Q: The target is a NUDIX hydrolase from a Chloroflexota bacterium: MSTIDDWRRLSSEIIEDFRFFRLRKDVSRHPTSGRDHRFFIFEFPDWVNIMPITPEREVVFVNQFRHGTRELTLEIPGGIVDPGESAKEAGLREMFEESGYHAPDAIELGWVHPNPALQENRCWSFLAQDVSRVIDDDHVVGTGSEAIEVSKVPLDEIPGLLNDKLITHALTIAAFDHYWRWSGQVADHRSG

The starting minibinder is: SNEEPDTEEDKKIRKLVRKMMKEVVDEVAEENPDAEIDEESKELVLKVYGNYMFRVFKKEPDEKKFRKKYRKIMDKIAEHHKRAAKKRREAAE

In silico complex, binder last:
């Protein structure tokens, strides 16, 4: 339904530009009290993740060290949508770069706001079916600044990983929710 | 990812890398008409594999080895696209 902006933004300025995102300070007026408040907003480009499913019905995961938690996190491939790139192109690129897997196309599943309190960007989720590995060697396909381990998990085992908190990344979880809604499994999810 | 921004030299290298990649993609597409690799698909492949191949060339700037490595990848991609194209043709019947 309609979202009416109750706060009036009085000013907006970029405080810092950190290559991957900008920090913006807004001053906005509260709709009833009339008081002015400062809000710090992260300006990110859109993000993408992609759920790669093999012909054997396994999901390809990447295990990445995340600096925020300083822990390895089990995720589906994903990253930032680059300038001049569609979200689909970014998803397929990130899948290859992080896992070595290829598909000729992908299906858009949906999107979420990663954190609407602080960010206005979207994270787009895609499905790549019948993916196959196109790198000959057995090494991890990580980028120069990241170490990435690749693993495969049968699709049927994913609910257990979620229940046991072995998958904790919100955007990966959202992608599985998009997938189950897309596949018509929402009723089964509720009954489980 | 959180990689550093391109230098002016990096931009020159990326232009060369894209040229070499396009030549290999065109060769593979011509050799594999049943893979149905059209211009949109060629552009997609160039976008998807560009960063990886840039790093390959920057680490070892040898055009012959670069083309050989990319050709191996493109041969596997072409085989995948042949299967996808076959499925599309069968679904359209």
């Amino acid at each position: 339904m309609s979202t009416i902006d109750d706060w009036r933004r009085l000013s907006s300025e970029i405080i810092e530009d950190f290559r991957f995102f900008r920090l913006r300070k807004d001053v906005s007026r509260h709709p009833t009290s009339g008081r002015d408040h400062r809000f710090f907003i992260f300006e990110f480009p859109d993000w993408v993740n992609i759920m790669p499913i093999t012909p054997e019905r396994e999901v390809v995961f990447v295990n990445q060290f995340r600096h925020g938690t300083r822990e390895l996190t089990l995720e589906i491939p994903g990253g930032i949508v680059d300038p001049g790139e569609s979200a689909k192109e970014a998803g397929l690129r990130e899948m290859f770069e992080e896992s070595g897997y290829h598909a000729p196309d992908a299906i858009e599943l949906g999107w979420v706001h990663p954190n609407p309190a602080l960010q206005e960007n979207r994270c787009w989720s895609f499905l790549a079916q019948d993916v196959s590995r196109v790198i000959d060697d057995d090494h991890v396909v990580g980028t120069g600044s990241e170490a990435i381990e690749v693993s495969k998990v049968p699709l049927d085992e994913i609910p257990g990983l979620l229940n046991d908190k072995l998958i904790t990344h919100a955007l990966t979880i959202a992608a599985f929710d998009h997938y189950w809604r897309w596949s018509g499994q929402v009723a089964d999810h509720r009954s489980g | 990812s959180n990689e550093e921004p391109d230098t002016e030299e990096d931009k020159k290298i990326r232009k060369l890398v894209r040229k070499m990649m396009k030549e290999v993609v065109d060769e593979v597409a011509e050799e594999n008409p049943d893979a149905e690799i059209d211009e949109e698909s060629k552009e997609l492949v160039l976008k998807v594999y560009g960063n990886y191949m840039f790093r390959v060339f920057k680490k070892e700037p040898d055009e012959k080895k670069f083309r050989k490595k990319y050709r191996k990848i493109m041969d596997k991609i072409a085989e995948h696209h042949k299967r996808a194209a076959k499925k599309r043709r069968e679904a359209a019947e």

Where do they meet?

A: Binder helices 2 and 3 cover the target's helical residues Glu89 to Glu97 and its loops around His102 and Val134. The binder's N-terminal loop reaches target Arg19 and Phe20. All structures and outcomes here are computed predictions, untested by experiment.

Q: The first trial mutates binder Glu3 to Leu and Tyr49 to His. Glu3 makes a backbone hydrogen bond to target Arg19; Tyr49 touches target Phe96 and Val134 and hydrogen-bonds to His102. Does binding improve on the start?

A: Yes, predicted binding improves greatly, and this becomes the reference, the best design so far, on which trials build. Leu3 meets target Phe20, while His49 keeps only Phe96. A nonpolar contact or a smaller ring may help, but their effects are not separated.

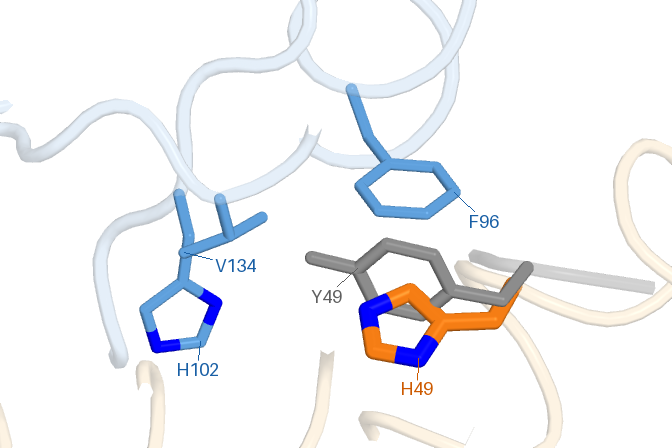
Tyr49 to His, old side chain gray and new orange, with target Phe96, His102 and Val134 in blue. These views use one predicted model apiece and draw its polar contacts as dashes; the discussion ignores those that don't recur across predictions.

Q: Binder Arg55 grazes target Glu97 and Gly142, and Lys69 grazes target Asp138. With Arg55 to Gln and Lys69 to Val, does it hold as well?

A: Yes, about as well in the model, so the reference stays. Gln55 reaches target Thr143 and Val69 target His139, without evident benefit.

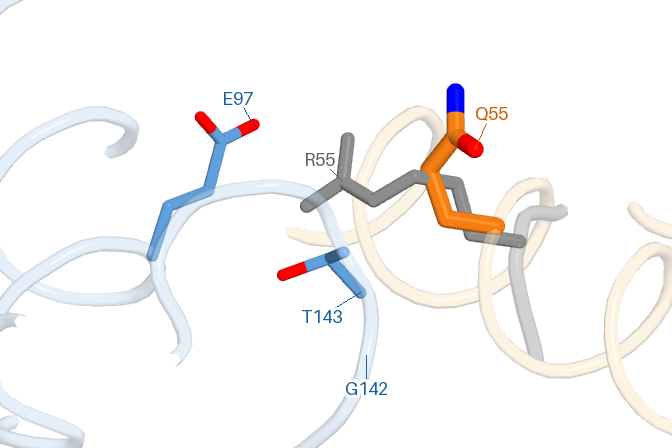
Arg55 to Gln, with target Glu97, Gly142 and Thr143.

Q: Binder His80 touches target His102, Pro104 and Val131 and hydrogen-bonds to Ser132. What is predicted for His80 to Val?

A: Probably stronger engagement, making this the reference. Valine keeps target His102 and Pro104, while binder Arg83 now hydrogen-bonds to target Ser132 and the Asp130 backbone. The smaller side chain may let the arginine in.

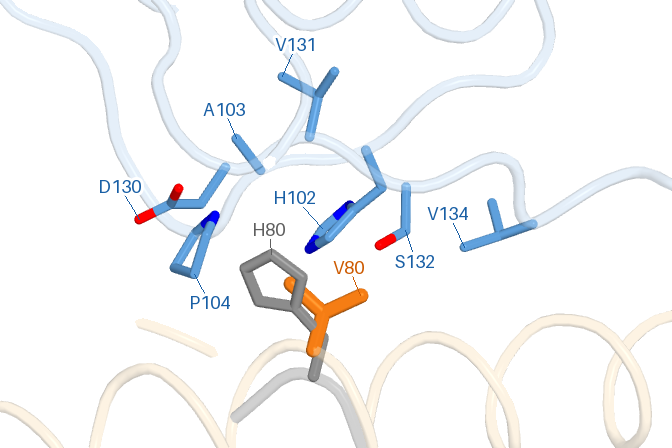
His80 to Val, with target His102, Pro104, Asp130 and Ser132.

Q: Next come Tyr52 to Asn, Ile73 to Trp, Val80 to Trp and His81 to Tyr. Tyr52 touches target Phe96, Ile135 and Val140; Ile73, target Phe96 and Val134; the other two, target His102 and Pro104. Does binding improve?

A: No, predicted binding declines sharply, and the variant cannot be reliably placed on the target. Losing an aromatic ring while enlarging three interface residues may spoil the fit, though no single mutation can be blamed.

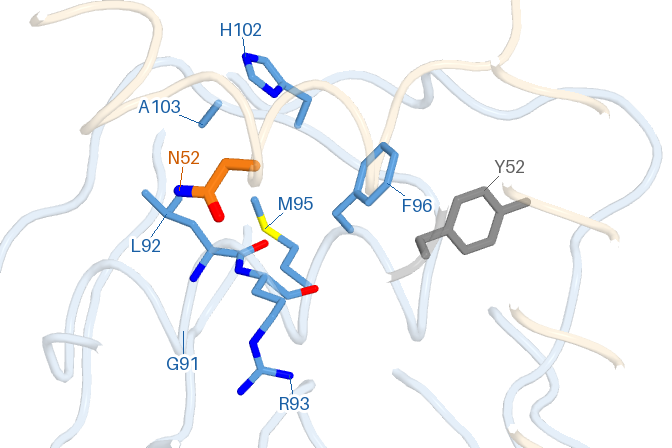
Tyr52 to Asn, overlaid on the reference's pose, with target Leu92, Phe96 and His102.

Q: Binder Glu93 has no lasting target contact. Does the Glu93 to Gln variant hold as well?

A: Yes, the predicted hold is similar, and the reference stands. Glutamine finds no partner either, so this terminal charge seems unimportant.

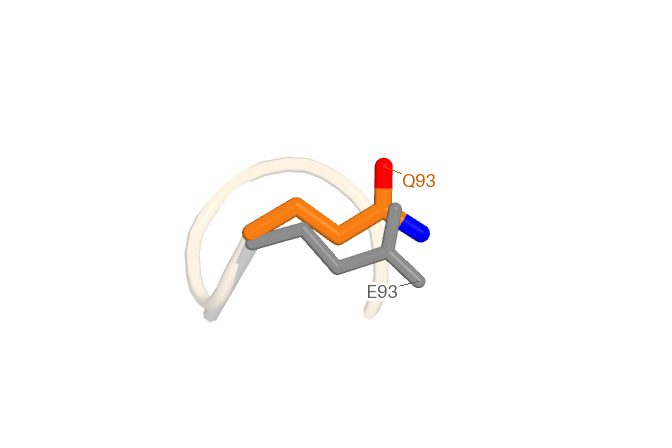
Glu93 to Gln, with no target residue near enough to draw.

Q: What follows from Ser1 to Gln, Tyr52 to Ile, Arg55 to Tyr and Lys76 to Trp? Ser1 touches target Phe20, and Tyr52 target Phe96, Ile135 and Val140. Arg55 forms a salt bridge with target Glu97, as Lys76 does with target Asp136 while touching Val134.

A: Probably much weaker engagement. Gln1 keeps target Phe20 and Trp76 target Val134, but both salt bridges vanish, and Ile52 trades target Ile135 for Glu97. Lost charge pairing and aromatic packing could both contribute.

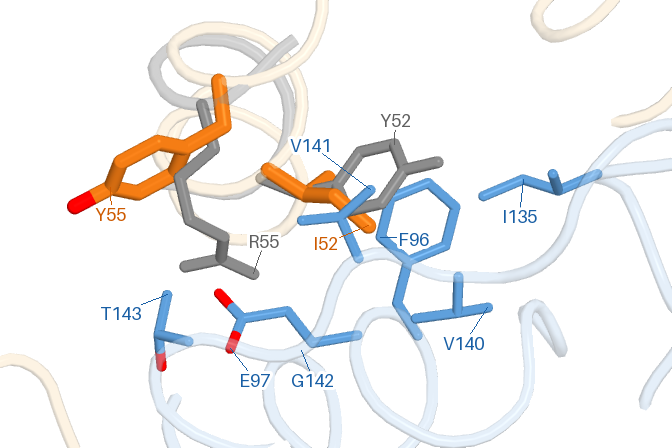
Tyr52 to Ile and Arg55 to Tyr, with target Phe96, Glu97, Ile135 and Val140.

Q: Binder Ala84 just brushes target Pro104. Does Ala84 to Val improve on the reference?

A: No, predicted binding is on a par, so the reference is unchanged. Valine rests against target Pro104 and Asp130, apparently adding little.

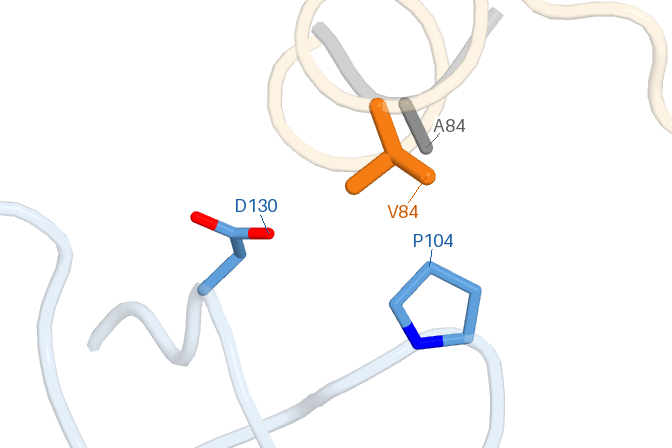
Ala84 to Val, with target Pro104 and Asp130.

Q: Binder Ile73 lies against target Phe96 and Val134. Does Ile73 to Tyr preserve the hold?

A: Yes, it is modelled to hold about equally, and is not adopted. Tyrosine leaves target Phe96, touches Val134 and Ile135 and hydrogen-bonds to Asp137, perhaps an even trade.

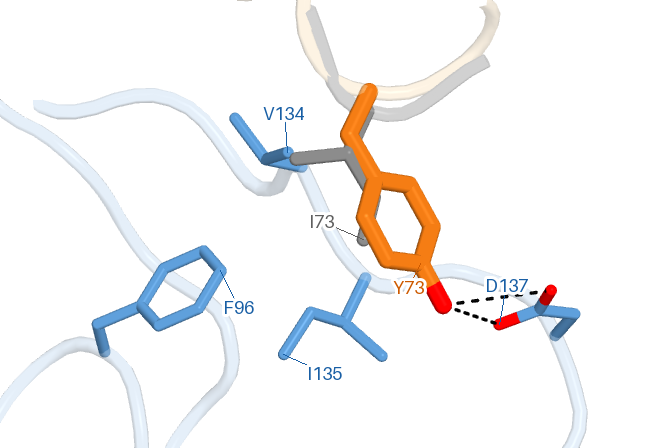
Ile73 to Tyr, with target Phe96, Val134, Ile135 and Asp137.

Q: Binder Val56 makes no consistent target contact. What should Val56 to Ile do?

A: Probably nothing to engagement, and the reference remains. Isoleucine also stays clear of the target.

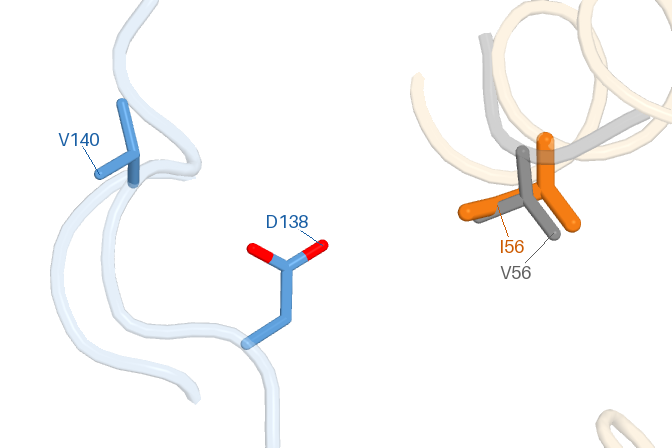
Val56 to Ile, with target Asp138 and Val140.

Q: Binder His49 touches target Phe96, while Lys64 lacks a target partner. Do His49 to Tyr and Lys64 to Asp improve binding?

A: No, predicted binding declines. Tyrosine regains target His102 and Val134, but binder Tyr52 loses target Ile135. The larger ring may disturb neighboring packing, consistent with the first trial, although Asp64 could matter without touching the target.

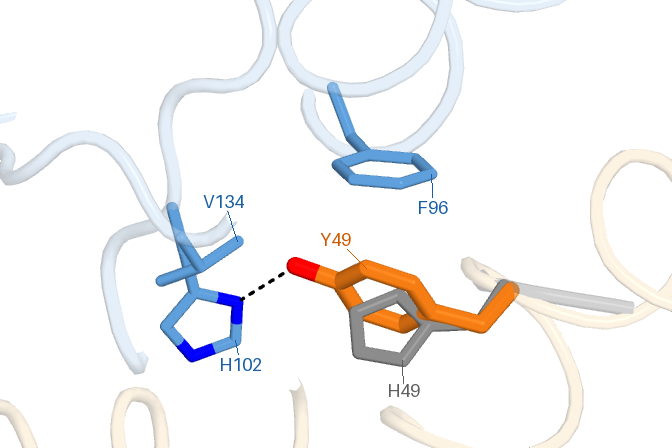
His49 to Tyr, with target Phe96, His102 and Val134.

Q: Binder Val48 sits against target Leu92 and Arg93, while Val56 is off the interface. With Val48 to Arg and Val56 to Gln, does it hold as well?

A: No, it is predicted to hold less well. Arg48 adds target Phe96 and His102, but binder Leu44 shifts off target Leu92, and binder Arg55 loses its salt bridge. A long, charged side chain may suit this largely nonpolar spot poorly, though Gln56 may share the blame.

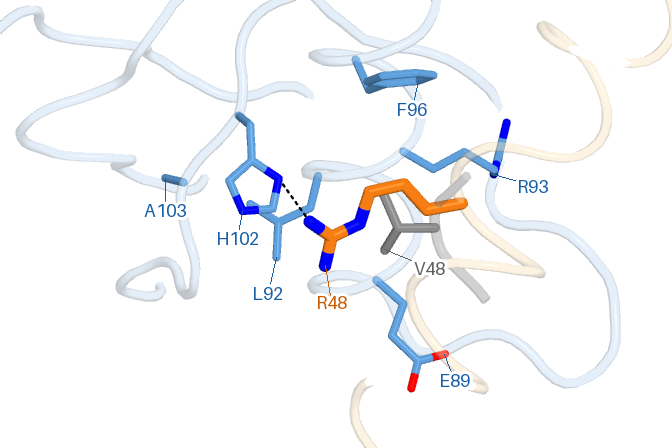
Val48 to Arg, with target Leu92, Arg93, Phe96 and His102.

Q: What is expected from Val45 to Ile, Lys69 to Arg, Ile77 to Ala and Ala84 to Val? Val45 grazes target His102, Lys69 has no stable partner, Ile77 touches target His102 and Val134, and Ala84 brushes target Pro104.

A: Probably stronger engagement, and all four enter the reference. Ala77 keeps only target His102, Val84 meets target Pro104 and Asp130, and Ile45 and Arg69 add no contacts. Binder His49 gains a hydrogen bond to target His102, and binder Arg83 reaches target Pro55. Alanine may give His102 room, but only Val84 has a trial alone, and there it is neutral.

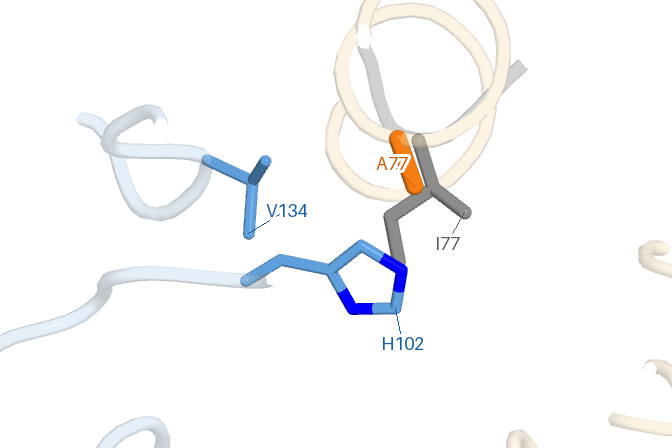
Ile77 to Ala, with target His102 and Val134.

Q: Binder Ile73 now touches target Phe96, Val134 and Ile135, and Lys87 forms a salt bridge with target Asp130. Do Ile73 to Thr and Lys87 to Ile improve binding?

A: No, computed binding is comparable, and neither is kept. Threonine retains target Phe96 and Val134 and hydrogen-bonds to the latter's backbone, possibly offsetting the lost bridge.

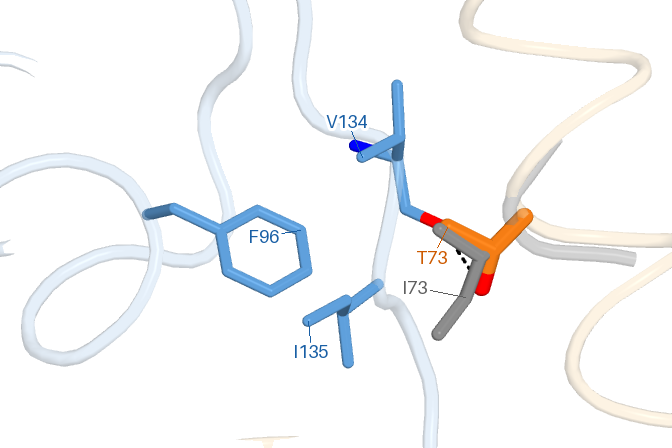
Ile73 to Thr, with target Phe96, Val134 and Ile135.

Q: Binder Glu4 pairs with target Arg19, and Lys72 skims target Asp136. Does the hold survive Glu4 to Gly and Lys72 to Leu?

A: Yes, it is predicted to be much the same, so the reference stays. Both contacts disappear and binder Leu3 leaves target Phe20, suggesting that the N-terminal contacts are dispensable here, though binder Arg69 does gain target His139.

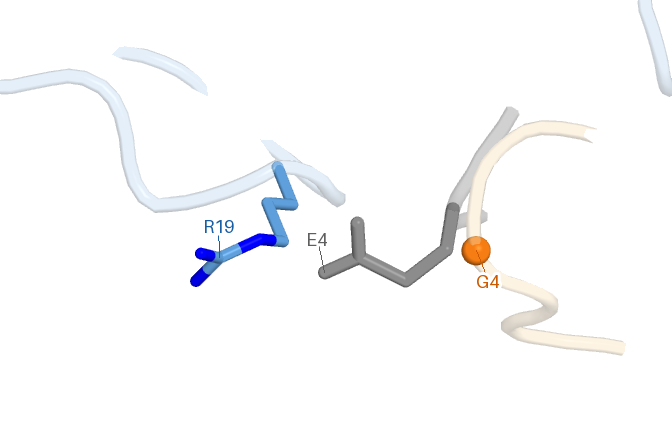
Glu4 to Gly, with target Arg19.

Q: Binder Leu3 touches target Phe20, and Val80 target Pro104 and Ser132. What should Leu3 to Phe and Val80 to Ile do?

A: Probably leave engagement unchanged, and neither is retained. Phe3 keeps target Phe20 and touches binder Ile80, which adds target His102. Both positions seem to tolerate somewhat larger nonpolar groups.

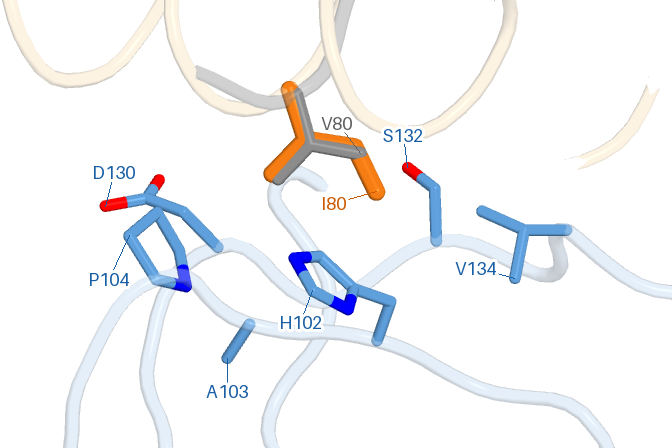
Val80 to Ile, with target His102, Pro104 and Ser132.

Q: Which design is best overall?

A: The twelfth trial's, predicted to bind far better than the start. It carries Glu3 to Leu, Val45 to Ile, Tyr49 to His, Lys69 to Arg, Ile77 to Ala, His80 to Val and Ala84 to Val.

Its sequence is: SNLEPDTEEDKKIRKLVRKMMKEVVDEVAEENPDAEIDEESKELILKVHGNYMFRVFKKEPDEKKFRKRYRKIMDKAAEVHKRVAKKRREAAE

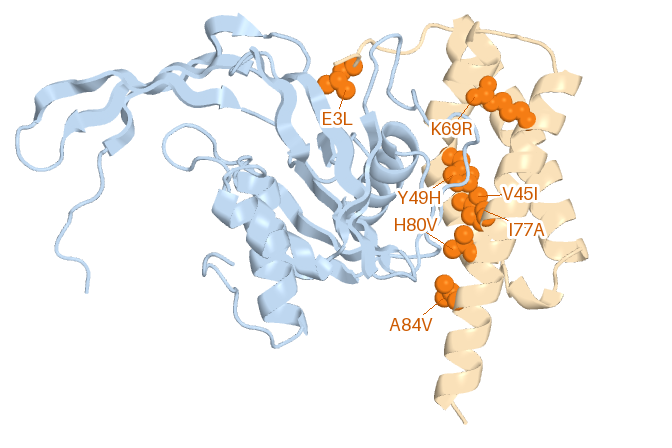
The final complex, target pale blue and binder pale orange, with side chains that differ from the start as orange spheres.

Q: What does this target want from a binder?

A: The predictions favor nonpolar cover over target Leu92, Phe96, Val134 and Ile135, supplied by binder Val48, Tyr52 and Ile73, with tyrosine or threonine tolerated at 73. Around target His102 and Pro104, they favor compact binder residues: most clearly Val80, and, in combination with other mutations, His49 and Ala77. Binder His49, His81 and Arg83 provide hydrogen bonds, while Lys47, Arg55, Lys76 and Lys87 pair with the target's acidic side chains, though Lys87 appears replaceable.

Judging from grouped mutations, the predictions disfavor arginine at binder position 48, tyrosine at 49, losing Tyr52 along with the salt bridges at 55 and 76, and shrinking Tyr52 while putting large aromatics at 73, 80 and 81. Extra contacts alone often bring no predicted gain.